Minibinder design against a DUF397 domain-containing protein

The target was a DUF397 domain-containing protein from Actinomycetes.

Target sequence: MDTRSGLTRLTNTGDGGGSGECNQNDCPNVYRTERGTFVIQGAVSGAFAPPGGEGLVEIPESVLREAVRALGW

Starting binder: EEIEEEEERVTTPDGVYRRIRSSVRVNGRRYRMAVMMLEGGSGERRVLFNIPLNVSEEDALVLTEAMKNLIRRILSQ

This is the structural model for those sequences.
Amino acid sequence: MDTRSGLTRLTNTGDGGGSGECNQNDCPNVYRTERGTFVIQGAVSGAFAPPGGEGLVEIPESVLREAVRALGW
Amino acid sequence: EEIEEEEERVTTPDGVYRRIRSSVRVNGRRYRMAVMMLEGGSGERRVLFNIPLNVSEEDALVLTEAMKNLIRRILSQ
């Protein structure tokens, strides 16, 4: 999978299992940046209203665990 | 840098969250972040991230290490 804007996608690579699953940019994903940080792509959560200057993002547990494995955490 | 972590369970009408919060001071600025595990309903559990939006790249590296620890804790339980 191609990297975009210096991001390496760590999740939904197709090696992790199910066919027909999302492997595009409109599903939950975790990316690694060139600087050693990471980017979480997920649904904006409505579980509560975060304070100004903060975001609240949700992803499935399996997606997070996939990213953790890829990062060696 | 100063790092403090706190774990708690929060019951809401939407379900039960296990929440681990962190307060991190970097370069004289204090940031708050949290990772929460949302349980309940049918299906796979979900992880919620509460993160600051306007973080310099320098500070982001420090916060990434703190977030790594929160993630490892929320997943180890």

Every structure and binding outcome described here was computed rather than measured.

1. The first mutant changed binder Arg45 to His, Pro52 to Glu and Leu61 to Trp. Arg45, in a loop, had formed a salt bridge with target Glu61, while helical Leu61 lay against target Arg35 and Thr37. Predicted binding was weaker than for the start, which remained the running best. His45 kept the backbone hydrogen bond to Glu61 but not the salt bridge, and Trp61 only grazed the target. Either loss could have mattered.

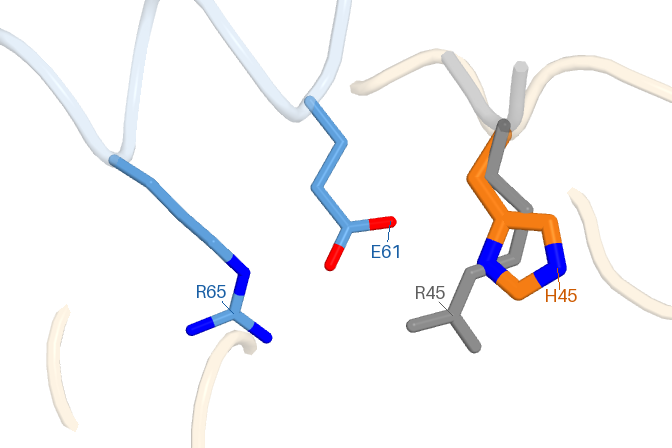
Arg45 to His near target Glu61 and Arg65, with the old side chain gray, the new one orange and target residues blue. Throughout, dashed lines are the polar contacts of just the one model drawn; the text goes by what most predictions agree on, which may be fewer bonds.

2. The swaps were Leu48 to Asn, Phe49 to Leu and Ile51 to Asn in the binder's fourth strand, plus helical Thr64 to His. This strand paired with the target's backbone, setting Leu48 against target Ser45, Leu56 and Glu58, and Phe49 against target Ile40, Ile59 and Leu64. Predicted affinity decreased. Leu49 packed against only Ile59, and Asn51 lost the backbone bond to target Gly55. New hydrogen bonds from Asn48 and His64 apparently could not compensate.

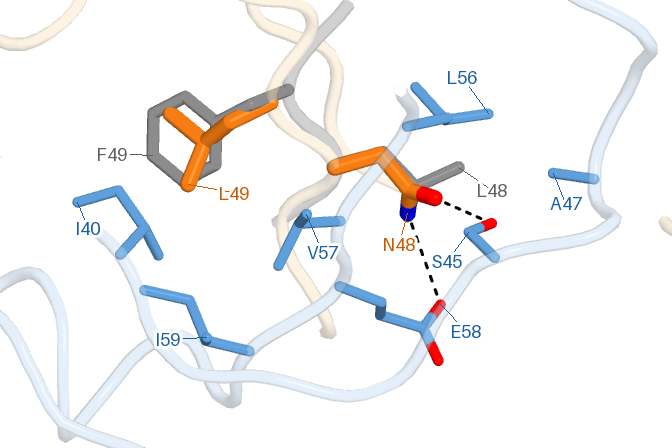
Phe49 to Leu and Leu48 to Asn among target Ile40, Ser45, Leu56, Glu58 and Ile59.

3. Next came Met37 to Leu, Gly40 to Ser and Glu57 to Pro. Met37 had touched target Glu61, and Glu57, in the helix, had paired with target Arg35. Predicted binding was essentially unchanged, and the start was kept. Pro57 still touched Arg35 without a salt bridge, suggesting that this charge pair contributed little.

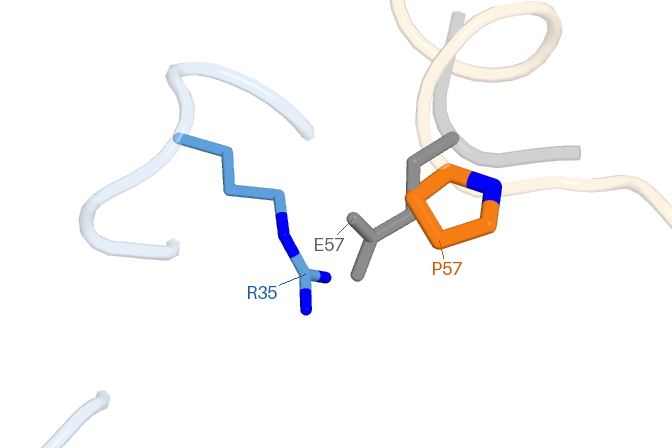
Glu57 to Pro beside target Arg35.

4. This mutant combined Ile51 to Arg, Asn54 to Asp, Met67 to Gln and Ile71 to Leu. Ile51 had bonded to the target backbone, while the helix rested Met67 on target Phe38 and Ile71 on target Leu64 and Trp73. It came out far behind in the prediction. The binder could not be placed reliably, so no contacts were available to explain the drop.

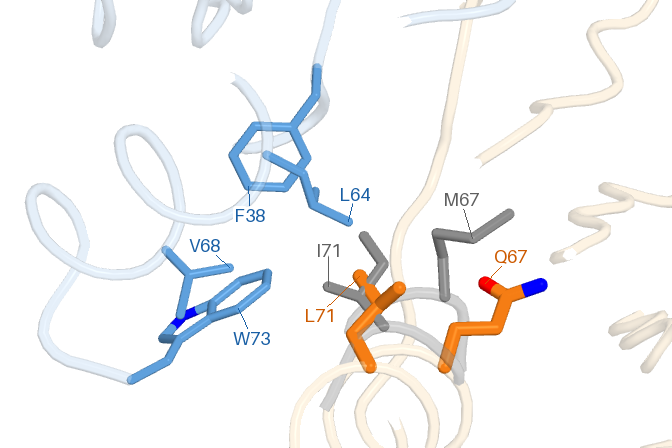
Ile71 to Leu and Met67 to Gln with target Phe38, Leu64, Val68 and Trp73.

5. Glu44 to Leu, Leu48 to Ser, Ile51 to Val and Leu75 to Val were tried together. Glu44 had hydrogen-bonded to target Ser62, and helical Leu75 had met target Leu64, Arg65 and Val68. The result was weaker predicted binding. Leu44 made no lasting contact, Ser48 scarcely reached the target, and Val75 no longer packed against Arg65. Both lost hydrogen bonds and reduced nonpolar coverage were plausible causes.

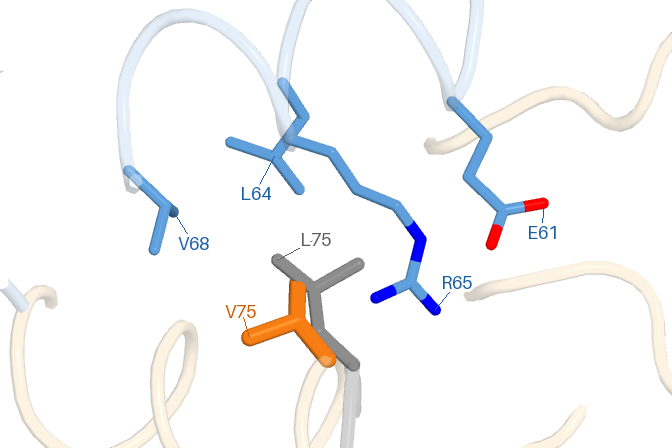
Leu75 to Val near target Leu64, Arg65 and Val68.

6. The swaps were Pro13 to Lys, Asn50 to Gln and Ile51 to Ala. Loop residue Pro13 had no stable contact, while Asn50, in the pairing strand, hydrogen-bonded to target Glu54. Predicted affinity increased, and this mutant became the running best. Gln50 kept that bond and also reached target Phe48 and Leu56, a likely benefit of its extra methylene. Lys13 brushed target Gly46 and Ala47, and Ala51 preserved the backbone bond to target Gly55.

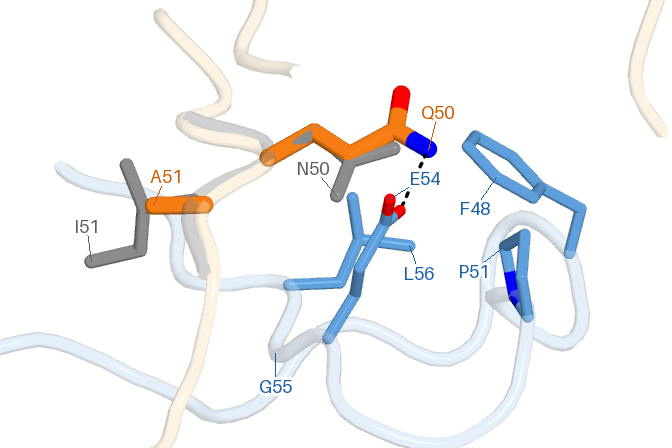
Asn50 to Gln and Ile51 to Ala with target Phe48, Glu54, Gly55 and Leu56.

7. This mutant carried Thr12 to Ala, Lys13 to Pro and Gln50 to Arg. Thr12 had touched target Ala47, and Gln50 had spanned target Phe48, Glu54 and Leu56. The prediction put it behind the running best. Arg50 gained a salt bridge to Glu54 but left both nonpolar partners, and Pro13 lost touch with the target. Packing at position 50 may have been worth more than a charge pair.

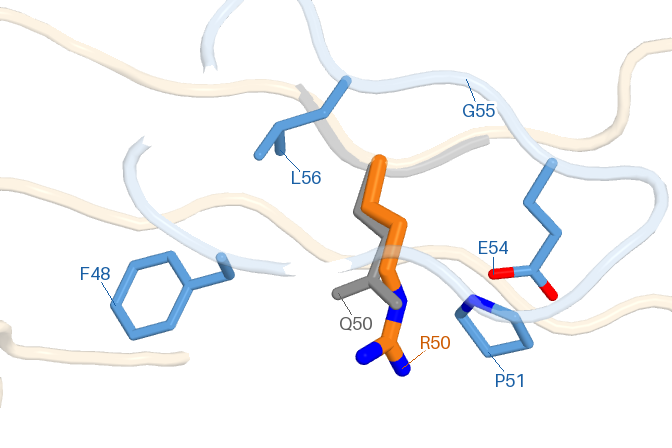
Gln50 to Arg near target Phe48, Glu54 and Leu56.

8. Met37 to Leu and Gly40 to Ser returned, with Gly43 to Pro and Glu44 to Asp. From its loop, Glu44 had touched target Pro60 and hydrogen-bonded to target Ser62. Predicted binding was stronger, and all four swaps entered the running best. Asp44 held Ser62 and added a bond to the backbone of target Glu61, while Lys13 now bonded to the backbone of target Gly46. The first two swaps had appeared in the neutral third mutant, so the shorter acid, perhaps in a loop stiffened by proline, seemed the likelier cause.

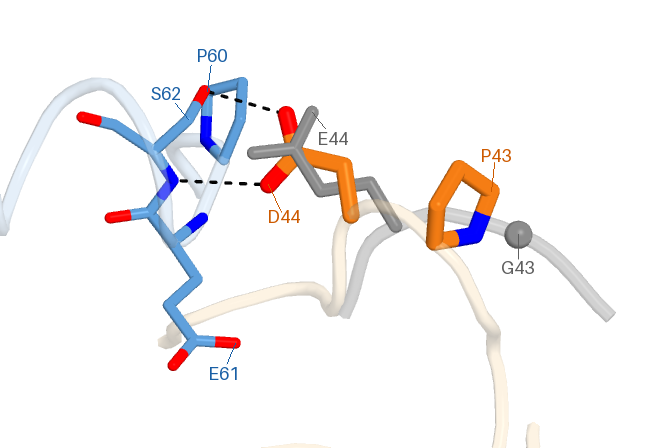
Glu44 to Asp and Gly43 to Pro beside target Pro60, Glu61 and Ser62.

9. Next were Asp14 to Ala, Arg45 to Lys and Leu75 to Arg. Asp14 had touched target Ala47, Arg45 had paired with target Glu61, and Leu75 had rested on target Leu64 and Arg65. Predicted affinity decreased. Lys45 formed no salt bridge, Asp44 lost its hydrogen bonds to the target, and Arg75 brought a positive charge close to Arg65, where it was probably repelled.

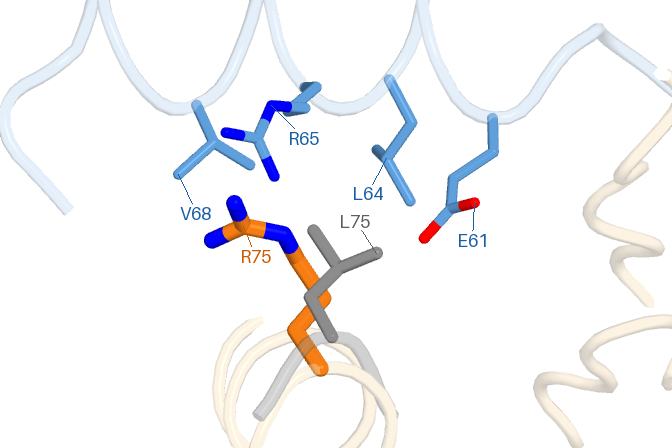
Leu75 to Arg near target Leu64, Arg65 and Val68.

10. The swaps were Ser23 to Thr, Met36 to Tyr and Ser56 to Pro. Only Met36, in the third strand, had a steady partner, target Phe48. The mutant came out ahead in the prediction and became the running best. Tyr36 also lay against Phe48, and binder Leu61 shifted onto target Gly36. Contact between aromatic rings may have helped, although Thr23 or Pro56 could have steadied the binder's fold.

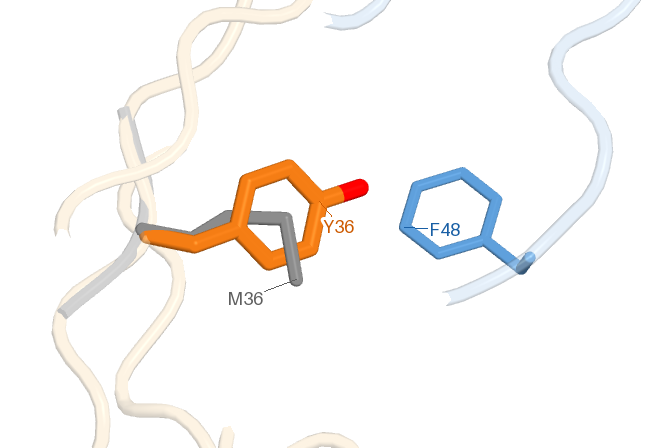
Met36 to Tyr beside target Phe48.

11. This mutant combined Glu8 to Ala, Lys13 to Pro and Ser40 to Glu. Of these, only Lys13 had engaged the target, at Gly46 and Ala47. Predicted binding weakened. Pro13, which cannot donate a hydrogen bond, lost the link to Gly46, and Asp44's hydrogen bonds also disappeared. Either might have accounted for the decline.

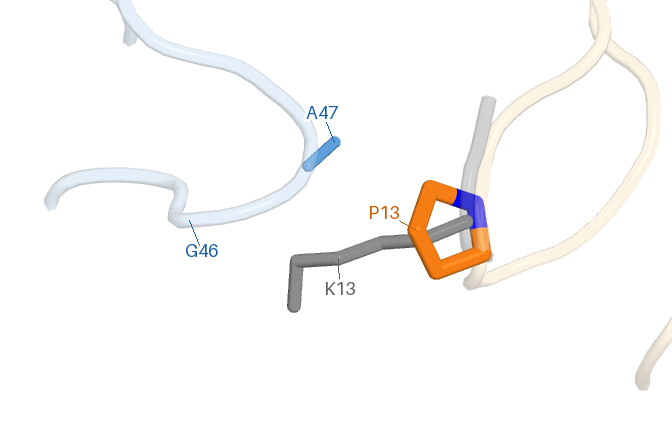
Lys13 to Pro near target Gly46 and Ala47.

12. Lys13 to Arg, Leu37 to Phe and Leu48 to Phe came next. Lys13 had bonded to target Gly46, Leu37 had touched target Glu61, and Leu48 had covered target Leu56 and Glu58. Predicted affinity decreased sharply. Arg13 found no steady partner, binder Phe48 traded Leu56 for target Ser45 and Ala47, and Asp44 lost its hydrogen bonds. The bulkier rings may have disturbed the binder's seating.

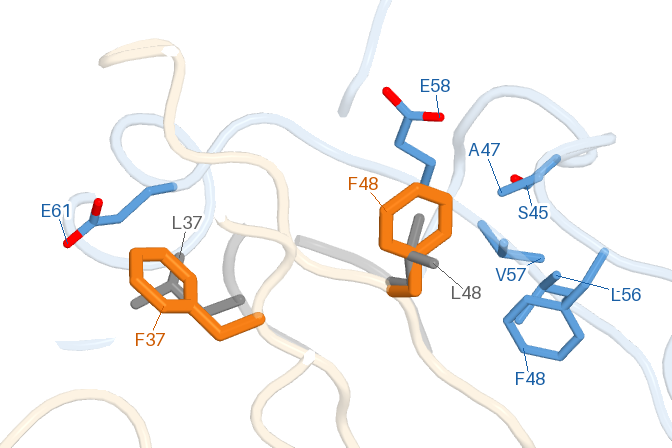
Leu48 to Phe and Leu37 to Phe with target Ser45, Ala47, Leu56, Glu58 and Glu61.

13. The swaps were Val47 to Ile, Phe49 to Ile and Leu53 to Val, in and just beyond the pairing strand. Val47 had touched target Glu61 and Leu64, Phe49 target Ile40, Ile59 and Leu64, and Leu53 target Gly53 through Gly55. The mutant fell behind in the prediction. The backbone bonds survived, but Ile49 packed against only Ile40, and Val53 missed Gly55. As with leucine earlier, a smaller residue at position 49 seemed unable to span the nonpolar patch.

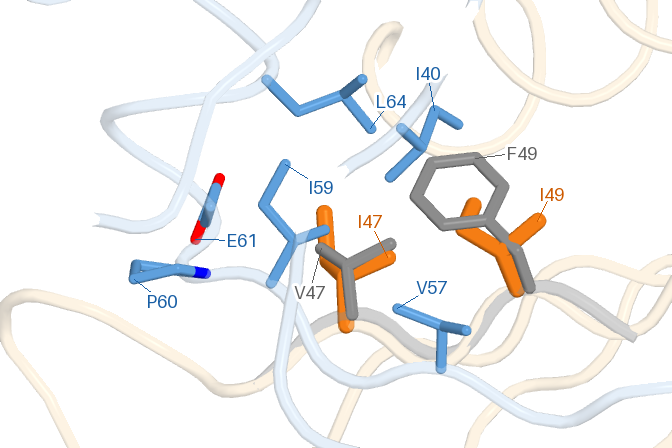
Val47 to Ile and Phe49 to Ile among target Ile40, Ile59, Glu61 and Leu64.

14. This mutant carried Asp14 to Phe, Gln50 to Asp and Lys68 to Met. Asp14 had touched target Ala47, Gln50 had bonded to target Glu54, and Lys68 had lain against target Trp73. Predicted binding was far weaker. Asp50 lost that bond and the contact with target Phe48, and placed a negative charge beside Glu54. This probably outweighed the wider packing of Phe14 and Met68.

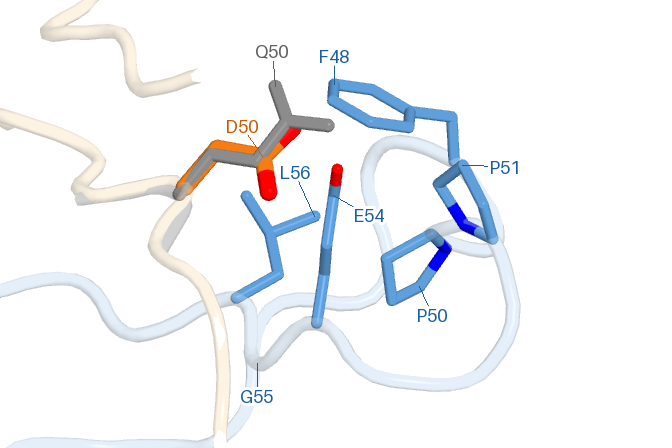
Gln50 to Asp near target Phe48, Glu54 and Leu56.

15. The helix received Glu57 to Arg, Ala60 to Arg, Lys68 to Thr and Leu75 to Phe. Glu57 had paired with target Arg35, and Leu75 had made a backbone hydrogen bond to target Arg65. A decrease in predicted affinity followed. Phe75 reached target Val68 but lost that bond, and Asp44's bonds vanished too. Arg57 sat near Arg35, and since the third mutant had tolerated losing this salt bridge, any cost there more likely came from repulsion.

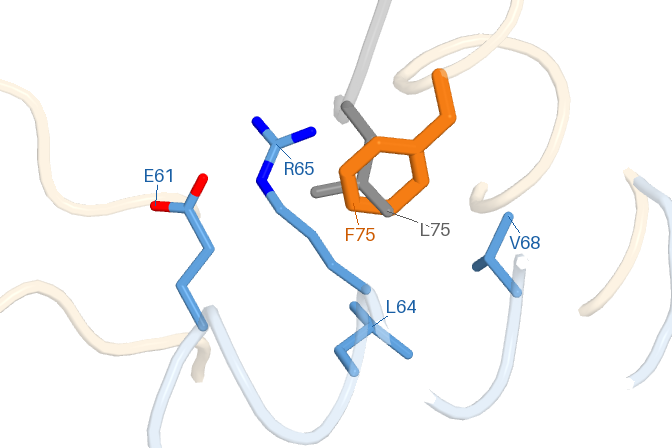
Leu75 to Phe near target Leu64, Arg65 and Val68.

16. The swaps were Glu2 to Arg, Thr12 to Ala, Lys13 to Pro and Ala66 to Val. Thr12 had grazed target Ala47 and Phe48, and Lys13 had bonded to target Gly46. The prediction placed this mutant far behind the running best. Positions 12 and 13 both lost contact, although binder Arg32 gained a salt bridge to target Glu54. The released loop probably contributed, but the contacts did not explain the size of the drop.

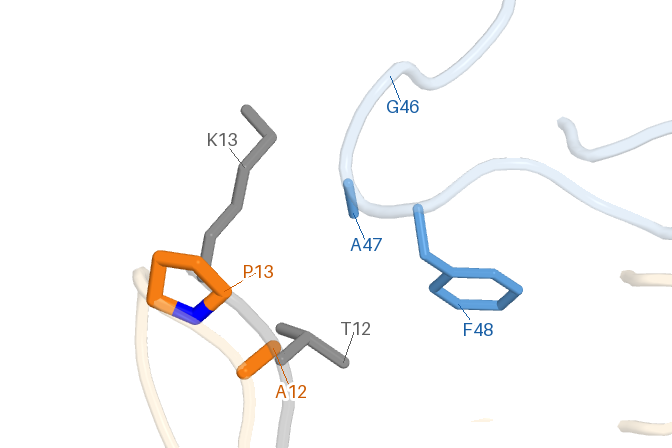
Lys13 to Pro and Thr12 to Ala with target Gly46, Ala47 and Phe48.

The best design was mutant 10, which also carried the swaps of mutants 6 and 8. Its predicted binding was far stronger than that of the start, and its interface was modelled with confidence.

Final binder: EEIEEEEERVTTKDGVYRRIRSTVRVNGRRYRMAVYLLESGSPDRRVLFQAPLNVPEEDALVLTEAMKNLIRRILSQ

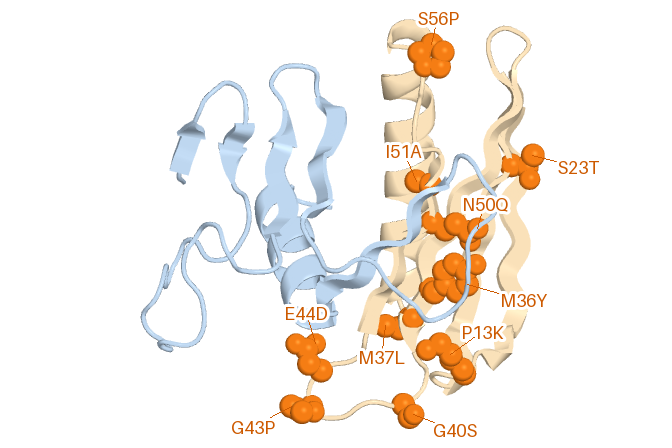
The final complex, with the target pale blue, the binder pale orange and side chains that differ from the start as orange spheres.

The predictions favored a binder whose backbone, from position 45 to 53, paired with target Gly53 through Glu61. Along this stretch they preferred arginine at 45 for a salt bridge, leucine at 48, phenylalanine at 49 to span a nonpolar patch, and glutamine at 50 to combine packing with a hydrogen bond. Alanine sufficed at 51. Around the strand they favored a short acid at 44 for target Glu61 and Ser62, lysine at 13 for target Gly46, and tyrosine at 36 against target Phe48. Binder Ile71 and Leu75 supplied nonpolar cover for target Leu64.

Because swaps came in groups, each preference remained an inference. The predictions argued against like charges beside target Arg35, Glu54 or Arg65, smaller side chains at binder position 49, polar or aromatic residues at 48, proline at 13, and combinations that broke the hydrogen bonds of Asp44.